A protein surface that mixes hydrocarbon side chains with polar groups sets a binder two tasks: it must cover the nonpolar parts closely, and it must replace the hydrogen bonds that polar groups lose when water is displaced. The site considered here, formed by helices, strands and a loop of an EthD domain-containing protein from Helotiales, is such a surface. The binder is a nanobody. Nothing is measured in a laboratory: the structures are predicted, and every effect is judged by computation.

The target sequence is: MAPTTVTFLYPVVPVTSKPFNFEYYLATHMPWVQKSWSKFGLQKWEVMKLDPVGGYTTELIMHWESLEAFRKALEEDSVDIMADIPNFSTVSPVQIWGDVVGGN

The starting nanobody is: QVQLQESGGGLVQAGGSLRLSCKASGILIRIYTMTWYRQAPGKERELVALIDIDGNTKTVDSVKGRFTISRDNVQNTVYLEMNNLKPEDTAVYYCNAELFRGLLEYWGQGTQVTVSS

Co-folded model of the target and the binder:
Amino acid sequence: MAPTTVTFLYPVVPVTSKPFNFEYYLATHMPWVQKSWSKFGLQKWEVMKLDPVGGYTTELIMHWESLEAFRKALEEDSVDIMADIPNFSTVSPVQIWGDVVGGN
Amino acid sequence: QVQLQESGGGLVQAGGSLRLSCKASGILIRIYTMTWYRQAPGKERELVALIDIDGNTKTVDSVKGRFTISRDNVQNTVYLEMNNLKPEDTAVYYCNAELFRGLLEYWGQGTQVTVSS
Repeated sequence: MAPTTVTFLYPVVPVTSKPFNFEYYLATHMPWVQKSWSKFGLQKWEVMKLDPVGGYTTELIMHWESLEAFRKALEEDSVDIMADIPNFSTVSPVQIWGDVVGGN
Repeated sequence: QVQLQESGGGLVQAGGSLRLSCKASGILIRIYTMTWYRQAPGKERELVALIDIDGNTKTVDSVKGRFTISRDNVQNTVYLEMNNLKPEDTAVYYCNAELFRGLLEYWGQGTQVTVSS
């Protein structure tokens, strides 16, 4: 099984909407994600504050043992984690994933 | 076990109305994109309407203004309200639940809608 990265990109939102809440995300949401998903094969995560000119404010990169490991985590332990999104974002993220085909 | 069960189909005269329901068990629809598709005989399956987890909806142009998708997170049920039905709306209608662009995806068995002229 190939190692897989899963990326969540949170879009820029209108000025009338609340901005992405990095403090809550890093202090509350991501520690919960790590606690819940490490047992399924989440190996590493990184959060970036993006230059918004590209259309996104926030990127989460997750490193998983495999895509199947991520699928299993979603099936077994995702409802409450996904329901937490409104506490830090007014929109759901764009999701991108793929097998690692190179690196160092 | 995940199940999506459609109901509310049937035979209706042109100009009439129907309300389709899709009751979900084994998932909570509030975190899924819920989509109605339809497939007429001899045609490919096509998207009709969807509602995403943020509550935004999309409908295909051929049914815009006539069909409305909604959901009830308490009843765990998605609806398709179909008004001013036309014979070309005749198809089997399928409920779909999708998370992460299809990484998790579930389908109902479909319900027949037949619109007579």

Residues are numbered sequentially along each chain, not by an antibody scheme. At the outset, Leu28 and Ile31 in the binder's CDR1 loop lie against target Val79, with Ile31 also reaching Met82. Ile53 and Asp54 in CDR2 meet target Ser92. In CDR3, Phe100, Arg101, Leu103 and Leu104 cover a largely nonpolar patch that includes target Phe70, Leu74 and Trp97. Each trial makes replacements in the best binder so far, called the reference.

The first trial, G26M+E98S, changes a glycine in CDR1 and a glutamate in CDR3, neither in steady contact with the target. The pair is predicted to be neutral, and the reference stands. Met26 and Ser98 also stay clear of the target, which probably explains why so little changes.

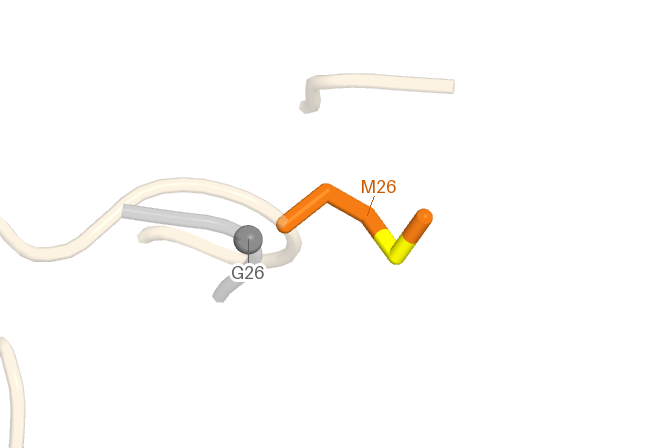
G26M, with no target residue near enough to draw; in the close-ups the old side chain is gray, the new one orange and target residues blue. In every panel, a dashed line is a polar contact in that particular model; only those that persist from model to model count as bonds in the text.

D54N turns a CDR2 carboxylate into an amide. Asp54 hydrogen-bonds to target Ser92, including its backbone. The modelled interface is essentially unchanged, and the replacement is set aside. Asn54 only grazes Ser92, so the aspartate's hydrogen bonds appear to contribute little in this arrangement.

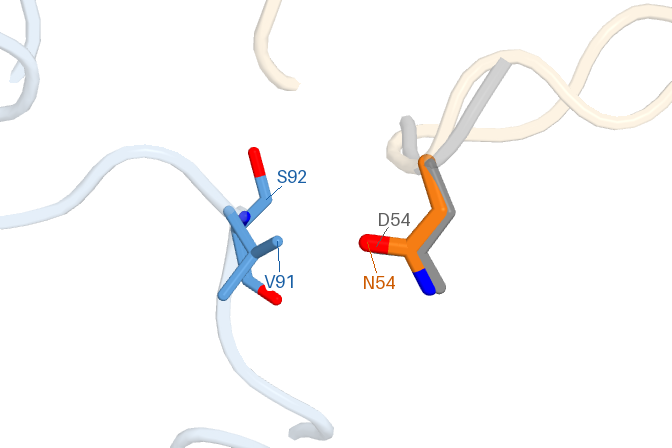
D54N beside target Val91 and Ser92, with the old binder laid onto the new pose.

L104V shortens a CDR3 leucine that rests on Leu74 and Glu75 of a target helix. The predicted effect is again neutral, so leucine stays. The model cannot place this variant with confidence, which leaves open whether valine can make the same contacts.

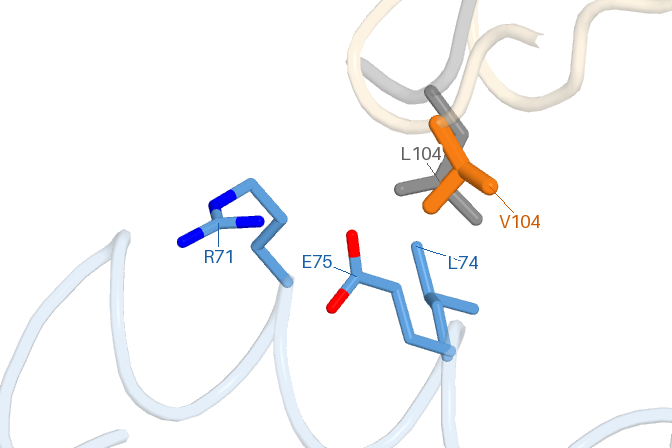
L104V with target Arg71, Leu74 and Glu75.

G26M+D52N+I53G combines one CDR1 replacement with two in CDR2. Of the old residues, only Ile53 is in steady contact, against target Ser92. The modelled interface improves, and this variant becomes the reference.

The binder shifts on the target. Met26 brushes Val79, Gly53 brushes Ser92, and Asn52 has no steady partner. Binder Ile27 now lies on Val79, while Leu28 moves from Val79 to Ala83 and Pro86, and Asp54 gives up its hydrogen bonds to Ser92. Removing the bulky isoleucine may let CDR1 settle along the helical surface, but no replacement can be credited separately.

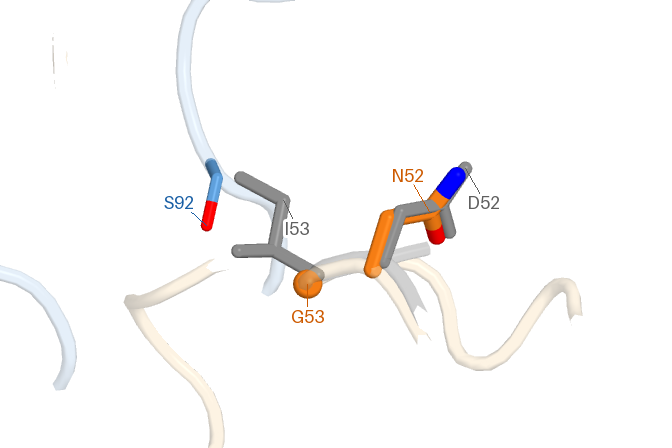
I53G and D52N near target Ser92, with the old binder laid onto the new pose.

I29V removes one carbon from a CDR1 residue that has no steady contact with the target. The modelled interaction gets much stronger, and Val29 is carried forward. It has no steady contact either, although binder Leu103 gains one with target Leu74. The contacts hardly explain so large an effect; the smaller side chain may alter how CDR1 folds against the nanobody.

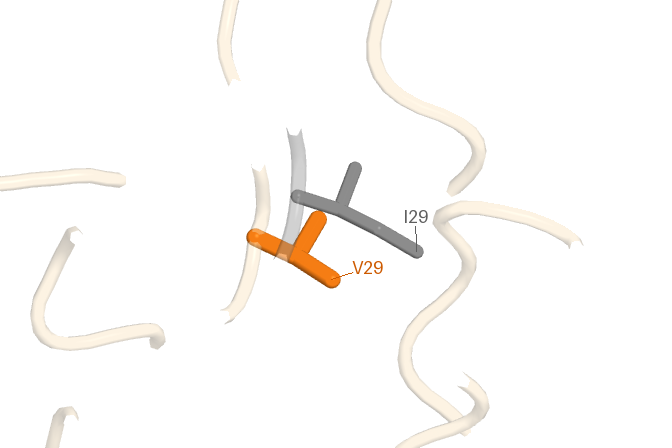
I29V, with no target residue near enough to draw.

K58N replaces a CDR2 lysine that likewise lacks a steady partner on the target. The modelled interface deteriorates sharply, and lysine is retained. Asn58 makes no steady contact, yet the binder moves. Met26 and Ile27 leave target Val79, Leu28 slips from Pro86 back to Val79, and Arg101 meets target Trp97. This partly reverses the earlier rearrangement of CDR1, although why position 58 should influence it is unclear.

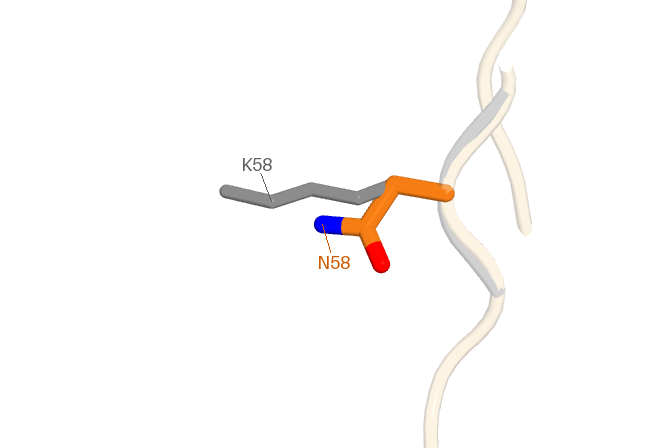
K58N, with the old binder laid onto the new pose and no target residue near enough to draw.

The next trial is R30Y+Y32V+F100Y. In the reference, Arg30 of CDR1 hydrogen-bonds to Ser92 and the backbone of Ser89 in the target loop, while Tyr32 only skims Val79 and Met82. Phe100 sits among target Val6, Phe8, Phe70, Leu74, Gln95, Ile96 and Trp97, and its backbone hydrogen-bonds to Gln95.

The combination is predicted to be strongly deleterious and is dropped. No reliable pose emerges. Losing the arginine's hydrogen bonds or pushing a hydroxyl into a nonpolar pocket could each be costly, and the loss of Tyr32 may also contribute.

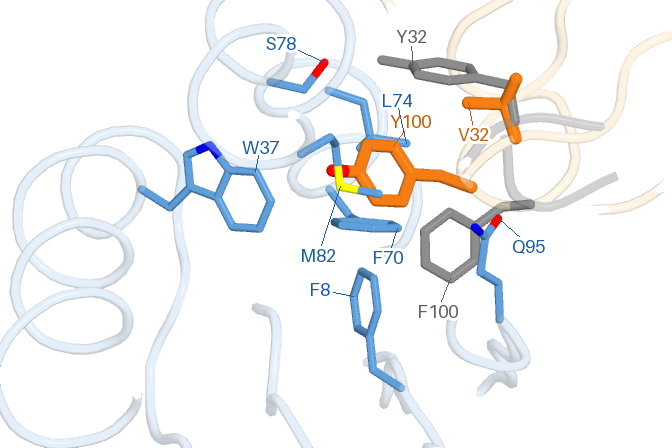
F100Y and Y32V near target Phe8, Phe70, Leu74, Met82 and Gln95, with the variant laid onto the earlier design's pose.

D54N+E98S brings together two replacements already tried on the starting binder. Neither Asp54 nor Glu98 has a steady contact in the present reference. The pair is expected to help, and both enter the new reference.

Asn54 rests against target Ser92 and hydrogen-bonds to its backbone, whereas Ser98 stays out of contact. An amide can donate a hydrogen bond as well as accept one, and it is cheaper to bury than a carboxylate, so it may suit the shifted CDR2. The earlier neutral results suggest that context matters, though the gain cannot be divided between the two replacements.

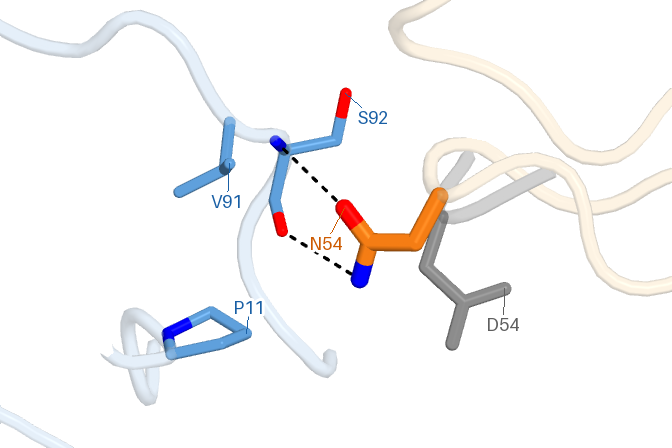
D54N with target Pro11, Val91 and Ser92.

I31L+L99F changes the two residues that pack against target Met82. Ile31 in CDR1 also touches Ile85 and makes a backbone hydrogen bond to Gln95; Leu99 lies in CDR3. The modelled interaction gets much weaker, leaving the reference in place.

Leu31 keeps the nonpolar contacts but loses the hydrogen bond, and Phe99 reaches beyond Met82 to Leu74 and Gln95. Elsewhere, binder Leu28 leaves Ala83, Arg30 loses a hydrogen bond to Ser92, and Phe100 leaves Ile96. The larger ring may gain its contacts by displacing its neighbours, though the altered branching at position 31 could also be responsible.

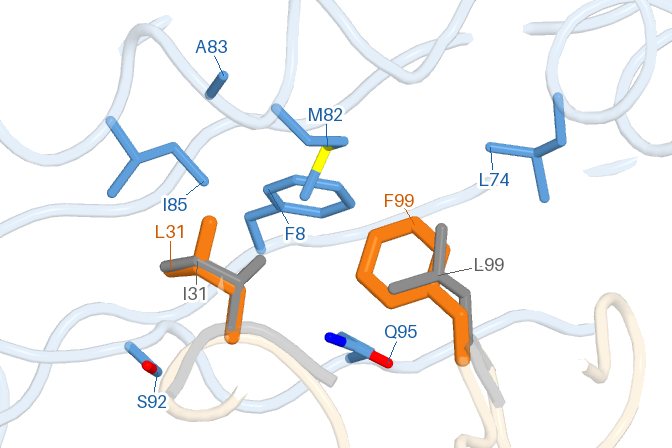
I31L and L99F among target Phe8, Leu74, Met82, Ile85 and Gln95.

In M26F+L99E+L103I, all the old side chains have nonpolar partners on the target. Met26 touches Val79, Leu99 touches Met82, and Leu103 lies against helix residues Leu67, Phe70, Arg71 and Leu74. The set is expected to hurt severely and is not kept.

The binder changes position, and none of the new residues holds a steady contact. Its Ile27 also leaves Val79, and Arg30 loses its hydrogen bonds to Ser92. A charge beside Met82 is a plausible cause, as is the different shape of isoleucine, which branches closer to the backbone than leucine does.

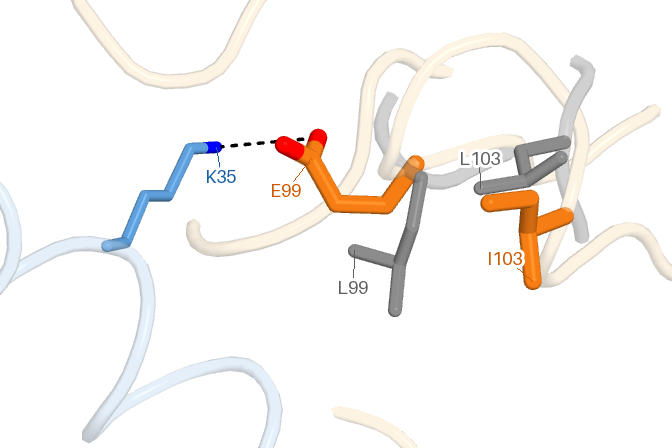
L103I and L99E with target Lys35, the old binder laid onto the new pose.

M26G+G53S+R101G alters each CDR. Met26 covers target Val79, the backbone of Gly53 hydrogen-bonds to Ser92, and Arg101 has no steady partner. The modelled interface deteriorates greatly, so the reference is unchanged.

Gly26, Ser53 and Gly101 make only glancing contact with Val79, Ser92 and Trp97, respectively. Binder Ile27 loses Val79 and Phe100 loses Ile96. Less cover on Val79, a side chain that hinders the approach to Ser92, and a more flexible CDR3 are all possible causes.

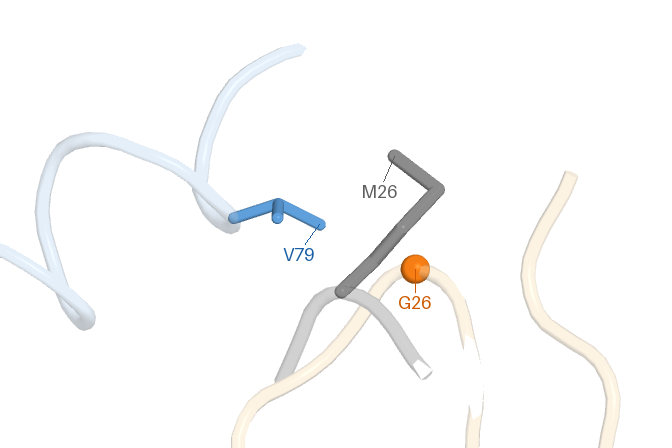
M26G beside target Val79.

I31V+L99Y returns to the pair on target Met82, where Ile31 also contacts Ile85 and hydrogen-bonds to Gln95. This variant is predicted to be highly deleterious and is discarded. Val31 retains only Ile85, while Tyr99 spreads over Phe8, Leu74, Met82 and Gln95. Binder Arg30 picks up Pro86 but loses a hydrogen bond to Ser92.

As with phenylalanine, a ring at position 99 touches more of the target while CDR1 loses hydrogen bonds. Crowding would fit both results, but position 31 changes in both as well.

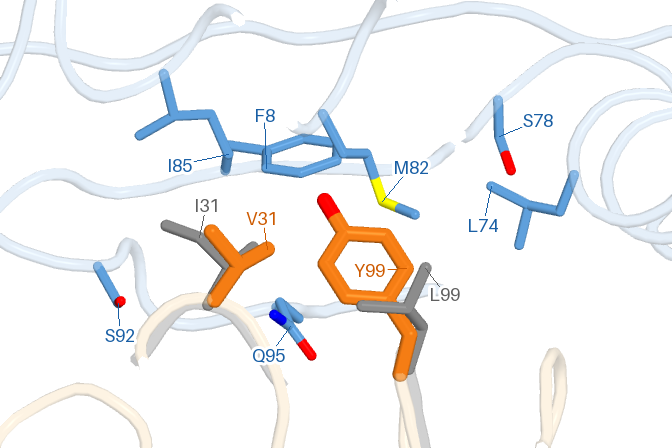
I31V and L99Y among target Phe8, Leu74, Met82, Ile85 and Gln95.

R30Y+F100M replaces the arginine bonded to target Ser89 and Ser92 and the ring seated between the helix and strands. The modelled interaction becomes far weaker, and neither replacement is adopted.

Tyr30 merely grazes Ala83. Met100 still meets Phe8, Phe70, Leu74, Gln95 and Trp97, but misses Val6 and Ile96 and lacks the backbone hydrogen bond. Binder Ile31 also loses its bond to Gln95, and Leu28 leaves Ala83. Both the polar attachment and the pocket filling appear to suffer.

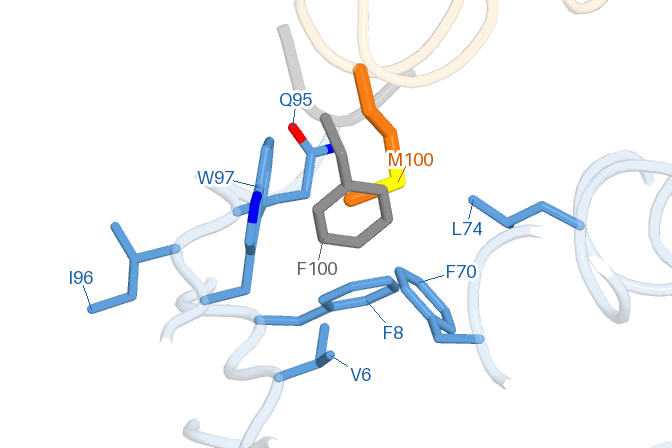
F100M among target Val6, Phe8, Phe70, Leu74, Gln95, Ile96 and Trp97.

L28M+I31F+F100L exchanges nonpolar residues for other nonpolar residues. Leu28 lies on target Ala83 and Pro86, Ile31 on Met82 and Ile85, and Phe100 in its pocket. The changes are expected to hurt badly, and the reference stands. The model finds no dependable placement, so no new contacts can be read. Hydrophobic character alone is evidently insufficient, and size and shape probably matter at one or more of these positions.

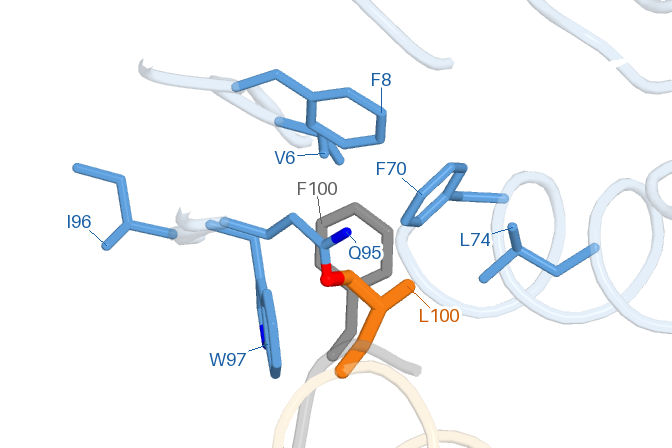
F100L with target Val6, Phe8, Phe70, Leu74, Gln95, Ile96 and Trp97.

M26G+L28K+L103I alters the residues covering target Val79, the Ala83 and Pro86 patch, and the helix face from Leu67 to Leu74. The modelled interface deteriorates markedly, and the variant is dropped. Its pose is uncertain. Removing one side chain, charging another and reshaping a third could loosen both CDR1 and CDR3, but their shares are unknown.

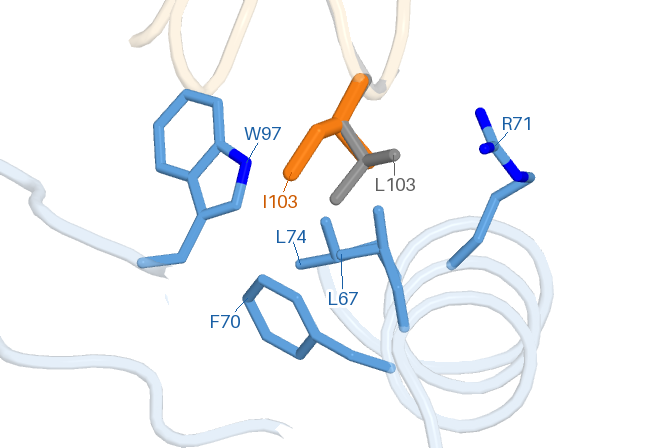
L103I with target Leu67, Phe70, Arg71, Leu74 and Trp97.

L28Y+Y32T+L99E replaces the leucines on target Ala83, Pro86 and Met82, along with the tyrosine that skims Val79 and Met82. The prediction is strongly deleterious, so the old residues remain. Again the binder cannot be placed reliably. Glutamate at position 99 has now accompanied a large loss twice, consistent with an unfavorable charge near Met82, though it has never been tested alone.

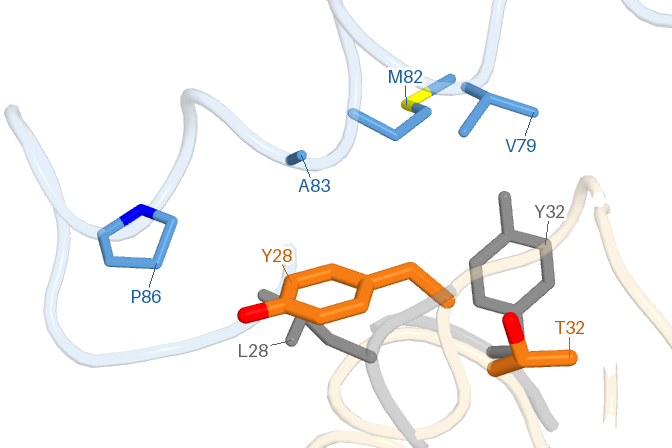
L28Y and Y32T near target Val79, Met82, Ala83 and Pro86.

F100M on its own replaces the ring that spans the target pocket and whose backbone bonds to Gln95. The modelled interaction gets much weaker, and phenylalanine is kept.

Met100 touches Phe8, Phe70, Gln95 and Trp97 but no longer Val6, Leu74 or Ile96. The backbone hydrogen bonds from binder positions 100 and 31 to Gln95 both disappear, and Leu103 leaves Leu74. A new contact between binder Arg101 and Trp97 does not compensate. A broad, rigid ring probably fills the pocket and steadies its neighbours better than a flexible thioether can. Because this replacement suffices for a large loss, the earlier R30Y+F100M result cannot establish the importance of Arg30.

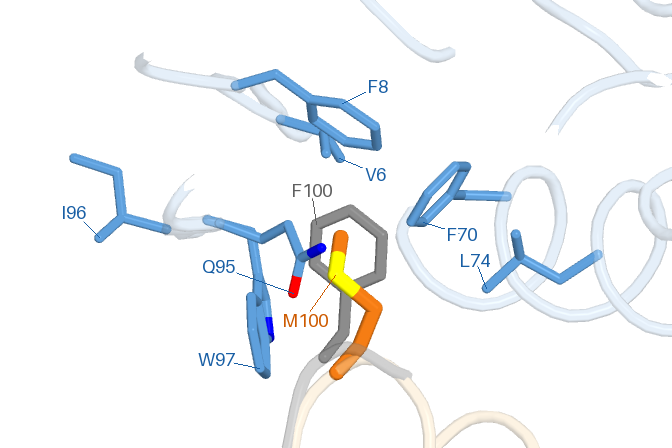
F100M alone among target Val6, Phe8, Phe70, Leu74, Gln95, Ile96 and Trp97.

The best design overall is the reference established by D54N+E98S, which carries G26M+I29V+D52N+I53G+D54N+E98S relative to the start. Its modelled interface is greatly improved and is predicted with confidence.

Its sequence is: QVQLQESGGGLVQAGGSLRLSCKASMILVRIYTMTWYRQAPGKERELVALINGNGNTKTVDSVKGRFTISRDNVQNTVYLEMNNLKPEDTAVYYCNASLFRGLLEYWGQGTQVTVSS

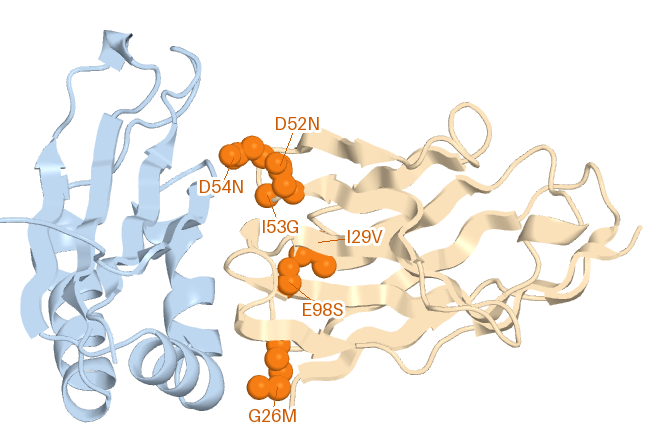
The whole final complex, with the target pale blue, the binder pale orange and the side chains that differ from the start as orange spheres.

Against this target, the predictions most clearly favor phenylalanine at binder position 100, in the pocket lined by target Phe8, Phe70, Leu74 and Trp97. Leu103 and Leu104 cover the adjoining helix, although valine at 104 is neutral in the starting design. A second nonpolar surface, formed by binder Met26, Ile27, Leu28, Ile31 and Leu99, follows the target from Val79 to Pro86 and appears to suit aliphatic side chains of closely matched shape.

The favored polar contacts run from binder Arg30, Gly53 and Asn54 to the target loop around Ser92, and from the backbones of Ile31 and Phe100 to target Gln95. They use a long hydrogen-bond donor at 30, no side chain at 53 and a neutral amide at 54. Away from direct contact, the predictions strongly prefer valine to isoleucine at 29 and lysine to asparagine at 58.

Methionine at 100 is predicted to be harmful by itself. On the weaker evidence of combined replacements, the predictions also argue against rings or charge at 28 and 99, tyrosine at 30, tyrosine or leucine at 100, and reshaping Ile31 or Leu103. Extra contacts at one position are not expected to help when they come at the expense of neighbouring packing and hydrogen bonds.